Scientist: The target is an AMP-binding enzyme C-terminal domain-containing protein from bacteria, possibly just one domain of it: MQLQVVEHQEPEISRTRDYLQTIHGVLNADVWTSGDKILARVEVNDWSILSDTDLRMACKKKLGAKLTPSLIMIERIIGERQRSAA

The starting binder is a nanobody, numbered sequentially rather than by an antibody scheme: EVQLQESGGGLVQAGGSLRLSCAASGSTLSDKFVGWYRQAPGKQREVVAVISSRGNTAYVDSVKGRFTISRDNAKNTVYLQMNSLKPEDTAVYYCNVEHPYRNPGGEWGKGTLVTVSS

Modelled complex:
Amino acid sequence: MQLQVVEHQEPEISRTRDYLQTIHGVLNADVWTSGDKILARVEVNDWSILSDTDLRMACKKKLGAKLTPSLIMIERIIGERQRSAA
Amino acid sequence: EVQLQESGGGLVQAGGSLRLSCAASGSTLSDKFVGWYRQAPGKQREVVAVISSRGNTAYVDSVKGRFTISRDNAKNTVYLQMNSLKPEDTAVYYCNVEHPYRNPGGEWGKGTLVTVSS
């Protein structure tokens, strides 16, 4: 029972978000477009030494230049990175 | 509703410096992501730099090392310090609130024109 797939998102950049979230030390990634550029906000553990250059190089290697964010803002999260959402 | 006004643009020779200001009224910027953007004639508006509510910053490669975004919460103002300006930096510069899950949130203002002569 396979229903038709309804495409309602920006599927190309979801690959970028998903990949960023696989990287050790990354707690969450938000990815969006601004004009023709891809932007990202990445939350990392406070002990992480990841830089935007590290993440952009990883994206370029894995996904290619087209799906690599032009700018990645890194925010370091102290200890309590999550609260349960009901 | 945050109202943003850009200022500080002007004509400067290559290698020169300018500081742009993004002053807010109607709401505070201290809890918001703020971005600087620019649009050259005949081109799309592009992000230049962003600053988070926590003070973290990020830049596009073409301006890294030359531009610095900062905020002064007491003045409810975000700045863009532009050093080592090049003719290719010529554009109208805008600020706006940045939202990670949607396009920038506010109306675009008139911007402030930066012209860099060779």

What is the site like?

Colleague: It is mostly a strand surface. The target offers nonpolar Trp32, Leu39, Leu71 and Met73, along with charged Asp30, Arg41 and Glu75, and a helix adds Asp52 and Arg56. All structures and binding outcomes here come from a model, with nothing measured.

Scientist: What does Val50 to Leu do in the binder's CDR2?

Colleague: It gives a better predicted binder and is kept. Valine rests against the target's Leu71 and Met73, leucine only against Leu71. The longer chain may fit this nonpolar patch more snugly, but the contacts don't show why.

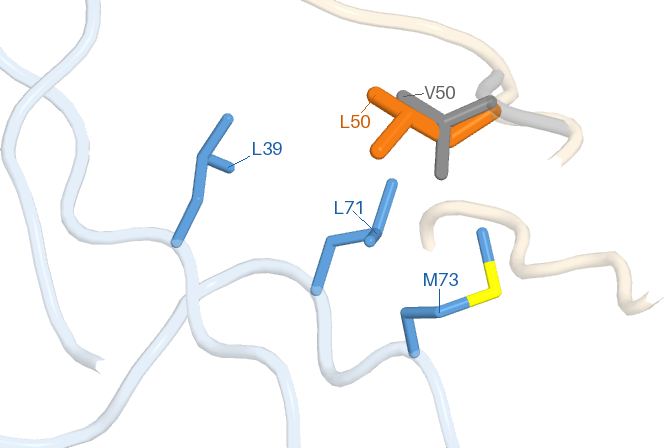
Val50 to Leu near target Leu39, Leu71 and Met73, with the old side chain gray, the new one orange and target residues blue. These views use one predicted model apiece and draw its polar contacts as dashes; the text goes by what most predictions agree on, which may be fewer bonds.

Scientist: With Leu50 in place, what about Ser52 to Gly in CDR2 and Tyr101 to Phe in CDR3?

Colleague: That variant is less likely to bind, by the model, and is dropped. Ser52 lies against the target's Met73 and Tyr101 grazes its Trp32. Both swaps remove a hydroxyl, but the variant has no reliable placement, so the cause is unclear.

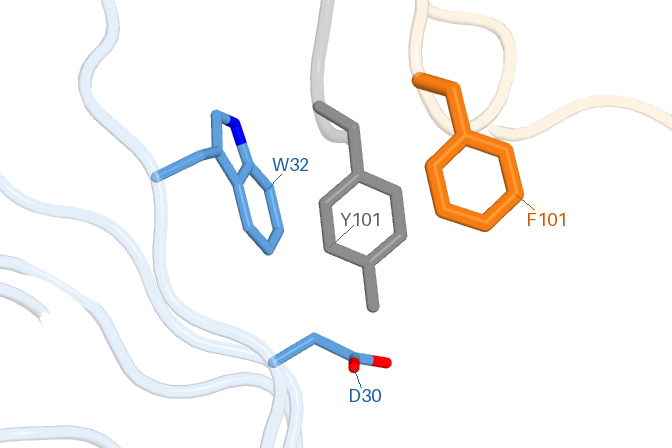
Tyr101 to Phe, laid onto the earlier pose, near target Asp30 and Trp32.

Scientist: And Asn56 to Ser, in CDR2?

Colleague: The modelled interaction gets stronger, so Ser56 stays. Both residues touch the target's Met73 and Glu75, but serine adds a hydrogen bond to Glu75, perhaps because its short hydroxyl is better placed for the carboxylate. The binder's framework Tyr37 also gains a hydrogen bond to target Ser34.

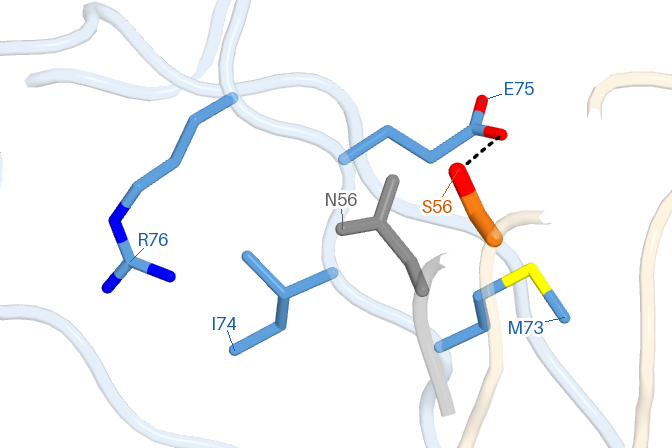
Asn56 to Ser near target Met73, Ile74, Glu75 and Arg76.

Scientist: Staying in CDR2, how do Arg54 to Tyr and Thr57 to Ile fare?

Colleague: They make a far poorer predicted binder and are discarded. Arg54 forms a salt bridge with the target's Glu75, despite like-charged Arg41 nearby, while Thr57 only brushes its Met73. Losing the bridge is a plausible cause, but the swaps come together and yield no dependable pose.

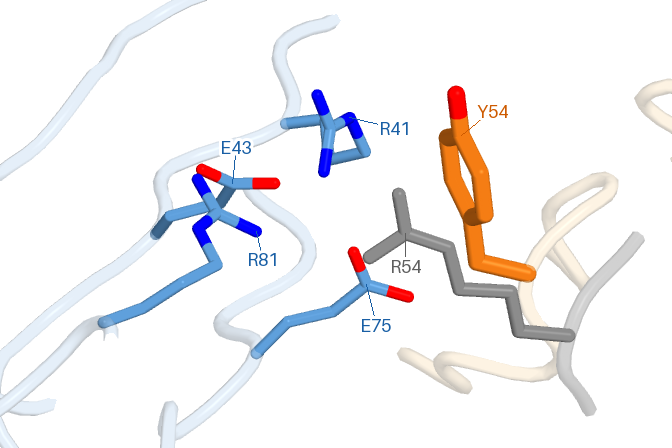
Arg54 to Tyr, laid onto the earlier pose, near target Arg41, Glu43, Glu75 and Arg81.

Scientist: What about Tyr101 to Arg with Asn103 to Gly, in CDR3?

Colleague: This is expected to be a stronger binder, and both carry forward. Tyrosine hardly reaches the target's Asp30 and Arg41, whereas arginine forms a salt bridge with Asp30. Asn103 has no steady contact, and glycine skims target Trp32 and Thr33. The pose also shifts, with binder Arg54 gaining a hydrogen bond to the target's Arg76 backbone and Tyr37 losing its own, so the new bridge can't take sole credit.

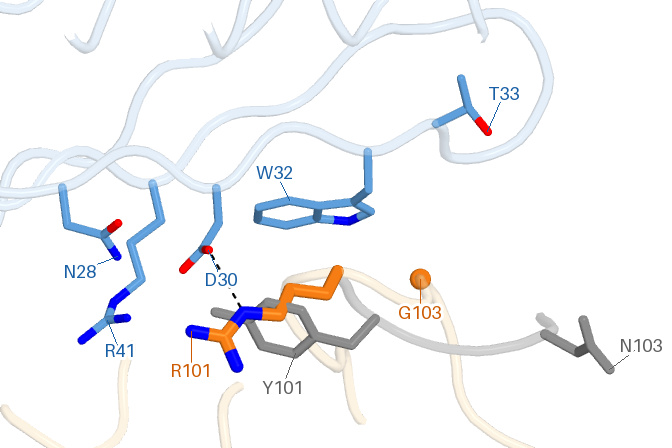
Tyr101 to Arg and Asn103 to Gly near target Asp30, Trp32, Thr33 and Arg41.

Scientist: Then Phe33 to Met in CDR1, with Ala58 to Gly in CDR2?

Colleague: The pair is computed to be favorable and joins the best design so far. Methionine keeps phenylalanine's contacts with the target's Arg41 and Met73 and adds Trp32. Glycine gives up alanine's packing against target Leu71 and Met73, leaving only a light touch. A flexible chain at 33 or extra room at 58 could be responsible.

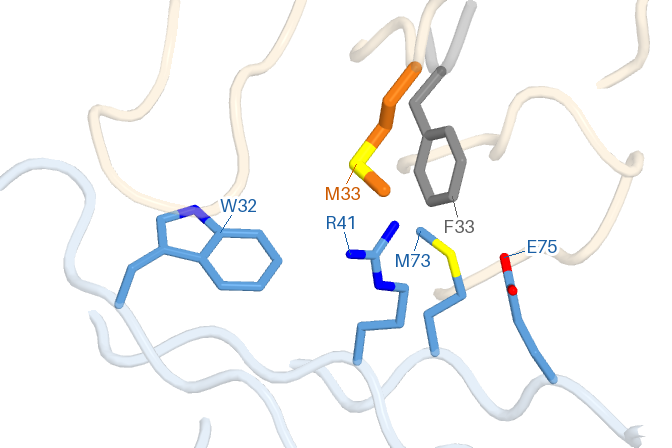
Phe33 to Met near target Trp32, Arg41, Met73 and Glu75.

Scientist: How about Tyr59 to Phe in CDR2 and Arg102 to Pro in CDR3?

Colleague: Predicted binding is about the same, so neither is adopted. Either ring at 59 just grazes the target's Ser70 and Leu71. Arg102 has no steady partner, and proline merely brushes target Thr33.

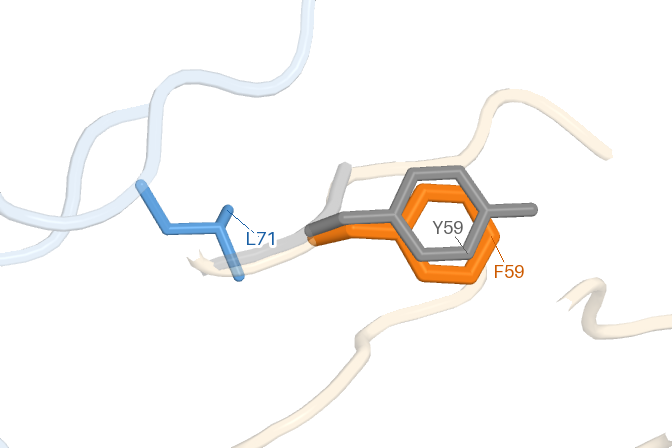
Tyr59 to Phe near target Leu71.

Scientist: And Arg102 to Pro alone?

Colleague: The modelled interaction is essentially unchanged, and Arg102 stays. Neither residue holds a contact with the target, which probably explains why such different side chains are tolerated.

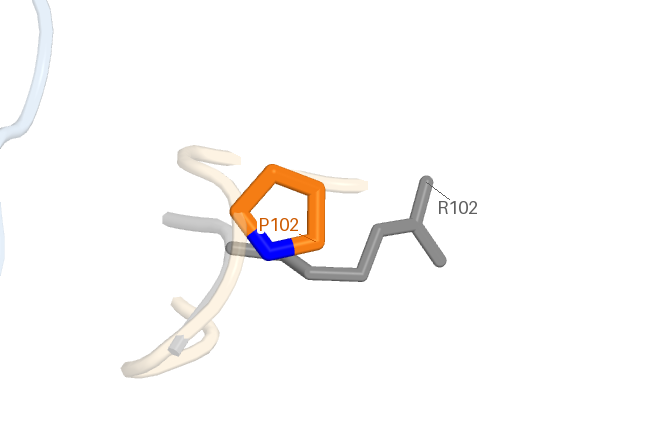
Arg102 to Pro, with no target residue close enough to draw.

Scientist: What happens with Ser52 to Val?

Colleague: It is a poorer predicted binder, so serine remains. In the best design so far, Ser52 hydrogen-bonds to the target's Glu75. Valine leans on target Met73 instead, and that nonpolar contact apparently can't replace the bond.

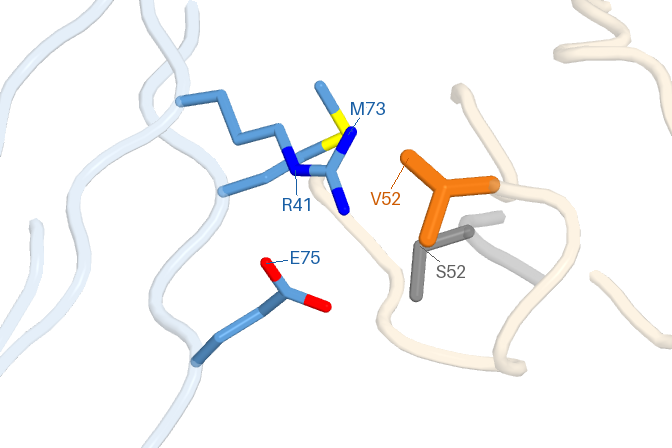
Ser52 to Val near target Arg41, Met73 and Glu75.

Scientist: And Pro100 to Leu, in CDR3?

Colleague: By the model, it is about as likely to bind, and proline is retained. Proline sits against the target's Trp32, while leucine also reaches Asp30 and Arg41. Binder Met33 loses its contact with Arg41, though, so the extra reach may be only a trade.

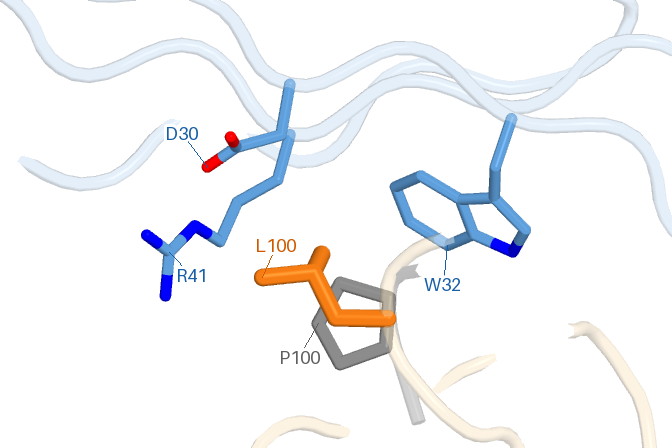
Pro100 to Leu near target Asp30, Trp32 and Arg41.

Scientist: Suppose we combine Leu50 to Val with Ser56 to Arg?

Colleague: The modelled interaction gets weaker, and both are set aside. Valine touches the target's Leu71 and Met73 as leucine does here, though it is the less favored of the two in the earlier comparison. Arginine, like serine, lies against target Glu75 but forms no salt bridge, and binder Ser52 loses its hydrogen bond there. Either swap could contribute.

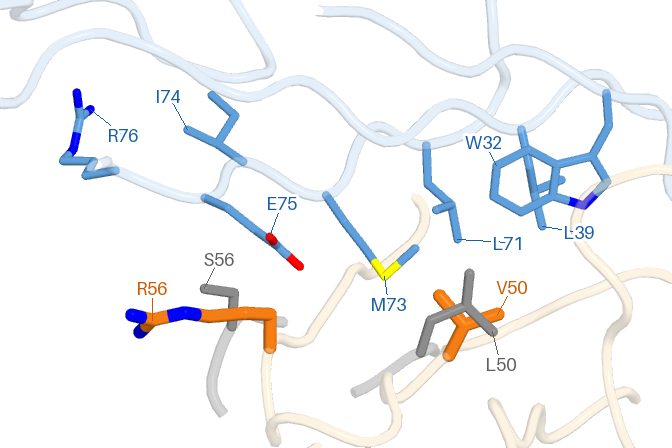
Leu50 to Val and Ser56 to Arg near target Leu71, Met73 and Glu75.

Scientist: What about Leu50 to Trp with Arg54 to Val?

Colleague: That is much less likely to bind, by the model, and is dropped. No trustworthy pose emerges. Tryptophan may be too bulky for leucine's place against the target's Leu71 and Met73, and valine cannot keep arginine's salt bridge to its Glu75.

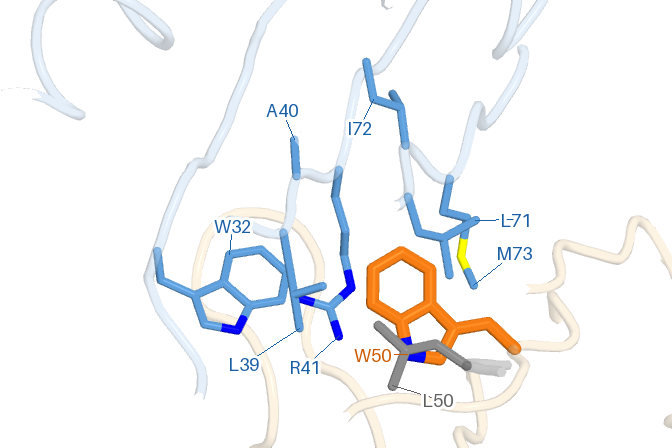
Leu50 to Trp near target Trp32, Leu39, Leu71 and Met73.

Scientist: And Met33 to Glu with Arg101 to Phe?

Colleague: Together they are computed to be unfavorable, so neither stays. Glutamate forms a salt bridge with the target's Arg41, but loses methionine's packing on Trp32 and Met73 and sits near like-charged Glu75, which may outweigh it. Arg101 by now only skims target Trp32, and phenylalanine makes similarly faint contacts.

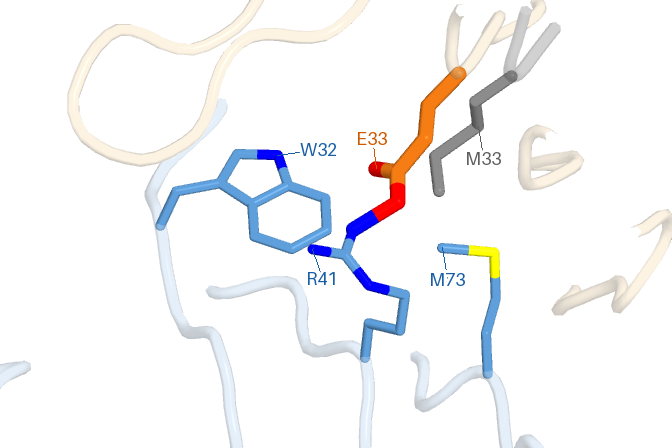
Met33 to Glu near target Trp32, Arg41 and Met73.

Scientist: How does Tyr59 to Phe do alongside Arg101 to Leu?

Colleague: This variant is more likely to bind, by the model, and becomes the best design so far. Leucine settles against the target's Asp30, where arginine no longer holds its salt bridge, and binder Ser52 regains contact with target Met73. Position 59 still only grazes target Ser70 and Leu71. That suggests leucine matters more, though it is never tried alone.

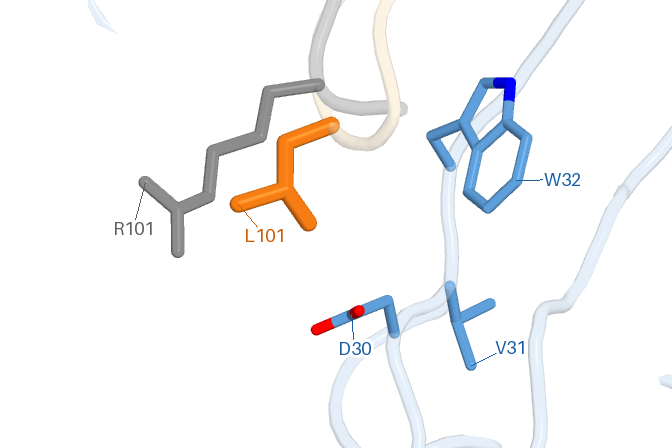
Arg101 to Leu near target Asp30, Val31 and Trp32.

Scientist: From there, what about Leu50 to Tyr and Ser56 to Tyr?

Colleague: Expect a much weaker binder, so both are rejected. Leu50 now nestles against the target's Trp32, Leu71 and Met73, and Ser56 against its Met73 and Glu75. Large rings may not fit these spaces, but the model can't place the variant with confidence.

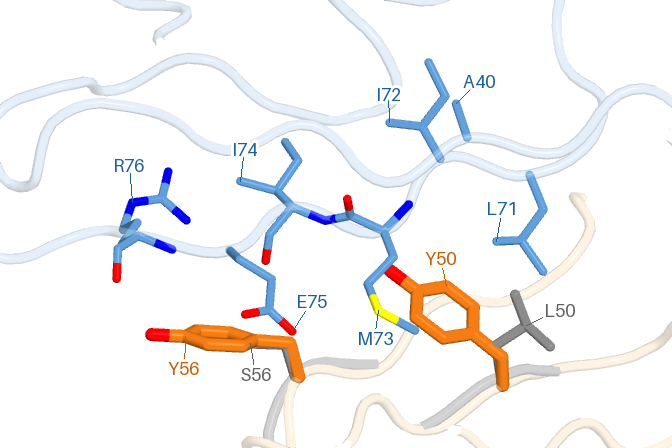
Leu50 to Tyr and Ser56 to Tyr, laid onto the earlier pose, near target Leu71, Met73 and Glu75.

Scientist: What does Glu98 to Ile do in CDR3?

Colleague: The modelled interaction weakens, and glutamate stays. Both side chains press against the target's Trp32, but only glutamate hydrogen-bonds to it, presumably through the ring NH. Binder Tyr37 also loses its restored hydrogen bond to target Ser34, and Leu50 its contact with Met73. A polar partner seems to suit this tryptophan.

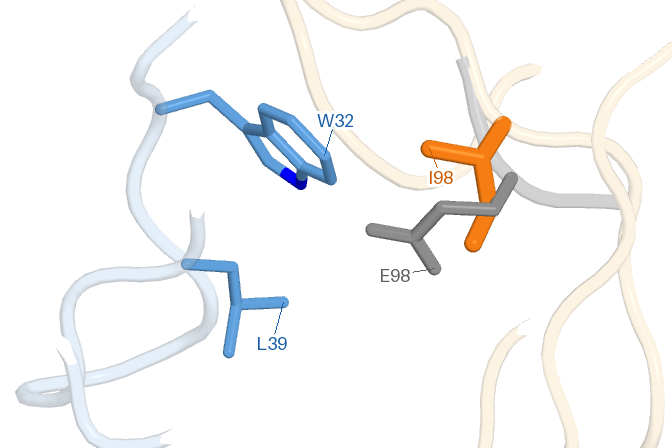
Glu98 to Ile near target Trp32 and Leu39.

Scientist: And Glu98 to Ile with Asp31 to Thr, in CDR1?

Colleague: That is also a poorer predicted binder and isn't kept. Neither residue at 31 steadily touches the target, and the same hydrogen bonds to its Trp32 and Ser34 disappear. Isoleucine alone seems enough to explain it.

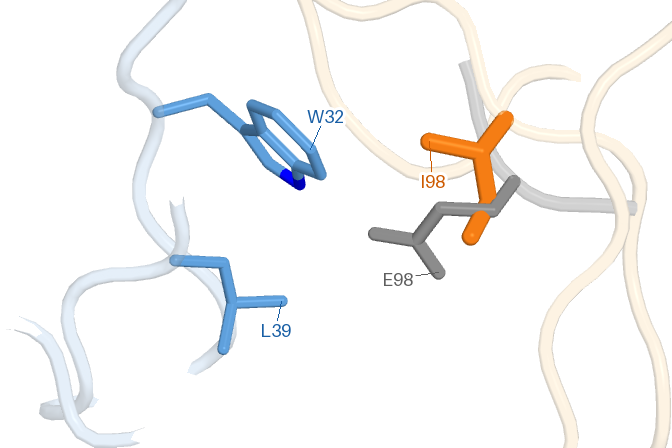
Glu98 to Ile near target Trp32 and Leu39.

Scientist: What about Gly58 to Val with Glu98 to Met?

Colleague: They are computed to be strongly unfavorable and are discarded. Methionine touches the target's Trp32 without glutamate's hydrogen bond. Valine presses on target Asp52, Leu71 and Met73 where glycine hardly touches, while binder Ser56 loses Met73 and Glu75. Valine may wedge CDR2 away, though its share isn't isolated.

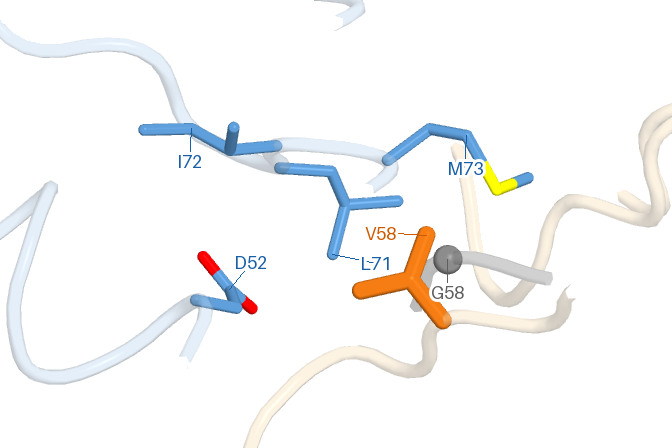
Gly58 to Val near target Asp52, Leu71, Ile72 and Met73.

Scientist: And Ser52 to Trp with Leu101 to Met?

Colleague: This is expected to be a weaker binder, so neither is adopted. Tryptophan spreads over the target's Arg41, Met73 and Glu75 but loses serine's hydrogen bond to Glu75. Methionine leaves target Asp30 and only brushes Val31 and Trp32. Either loss could matter.

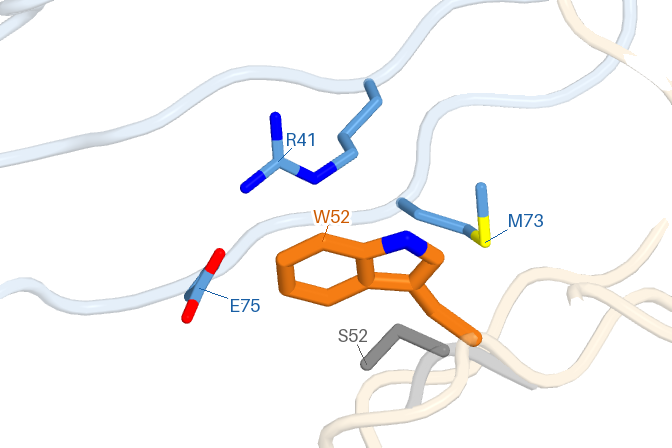
Ser52 to Trp near target Arg41, Met73 and Glu75.

Scientist: Which design comes out best overall?

Colleague: The one carrying Phe33 to Met, Val50 to Leu, Asn56 to Ser, Ala58 to Gly, Tyr59 to Phe, Tyr101 to Leu and Asn103 to Gly. It is a far better predicted binder than the start, with a confidently modelled interface: EVQLQESGGGLVQAGGSLRLSCAASGSTLSDKMVGWYRQAPGKQREVVALISSRGSTGFVDSVKGRFTISRDNAKNTVYLQMNSLKPEDTAVYYCNVEHPLRGPGGEWGKGTLVTVSS

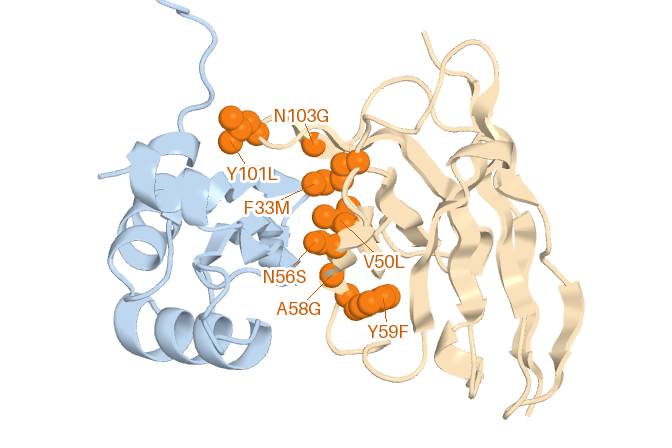
The final complex, with the target pale blue, the binder pale orange and side chains that differ from the start as orange spheres.

Scientist: So what does this target want from a binder?

Colleague: The predictions favor medium-sized nonpolar side chains over the target's Trp32, Leu71 and Met73, supplied by binder Met33 and Leu50. Binder Val47 and Val60 add packing on target Leu39 and Leu71, and Pro100 and Leu101 cover its Trp32, Arg41 and Asp30.

Around that patch they favor well-placed polar groups: binder Ser52 hydrogen-bonding to target Glu75, Glu98 to Trp32 and Tyr37 to Ser34. The binder's framework Asp61 and Lys64 form salt bridges with target Arg56 and Asp52, though neither is varied. Small residues seem to suit binder positions 56 and 58, while 102 appears tolerant.

The clearest thing to avoid is trading the hydrogen bonds at binder positions 52 and 98 for nonpolar contact. On the less certain evidence of paired swaps, the predictions also disfavor aromatic rings at 50, bulk at 56 or 58, a negative charge at 33 and the removal of Arg54.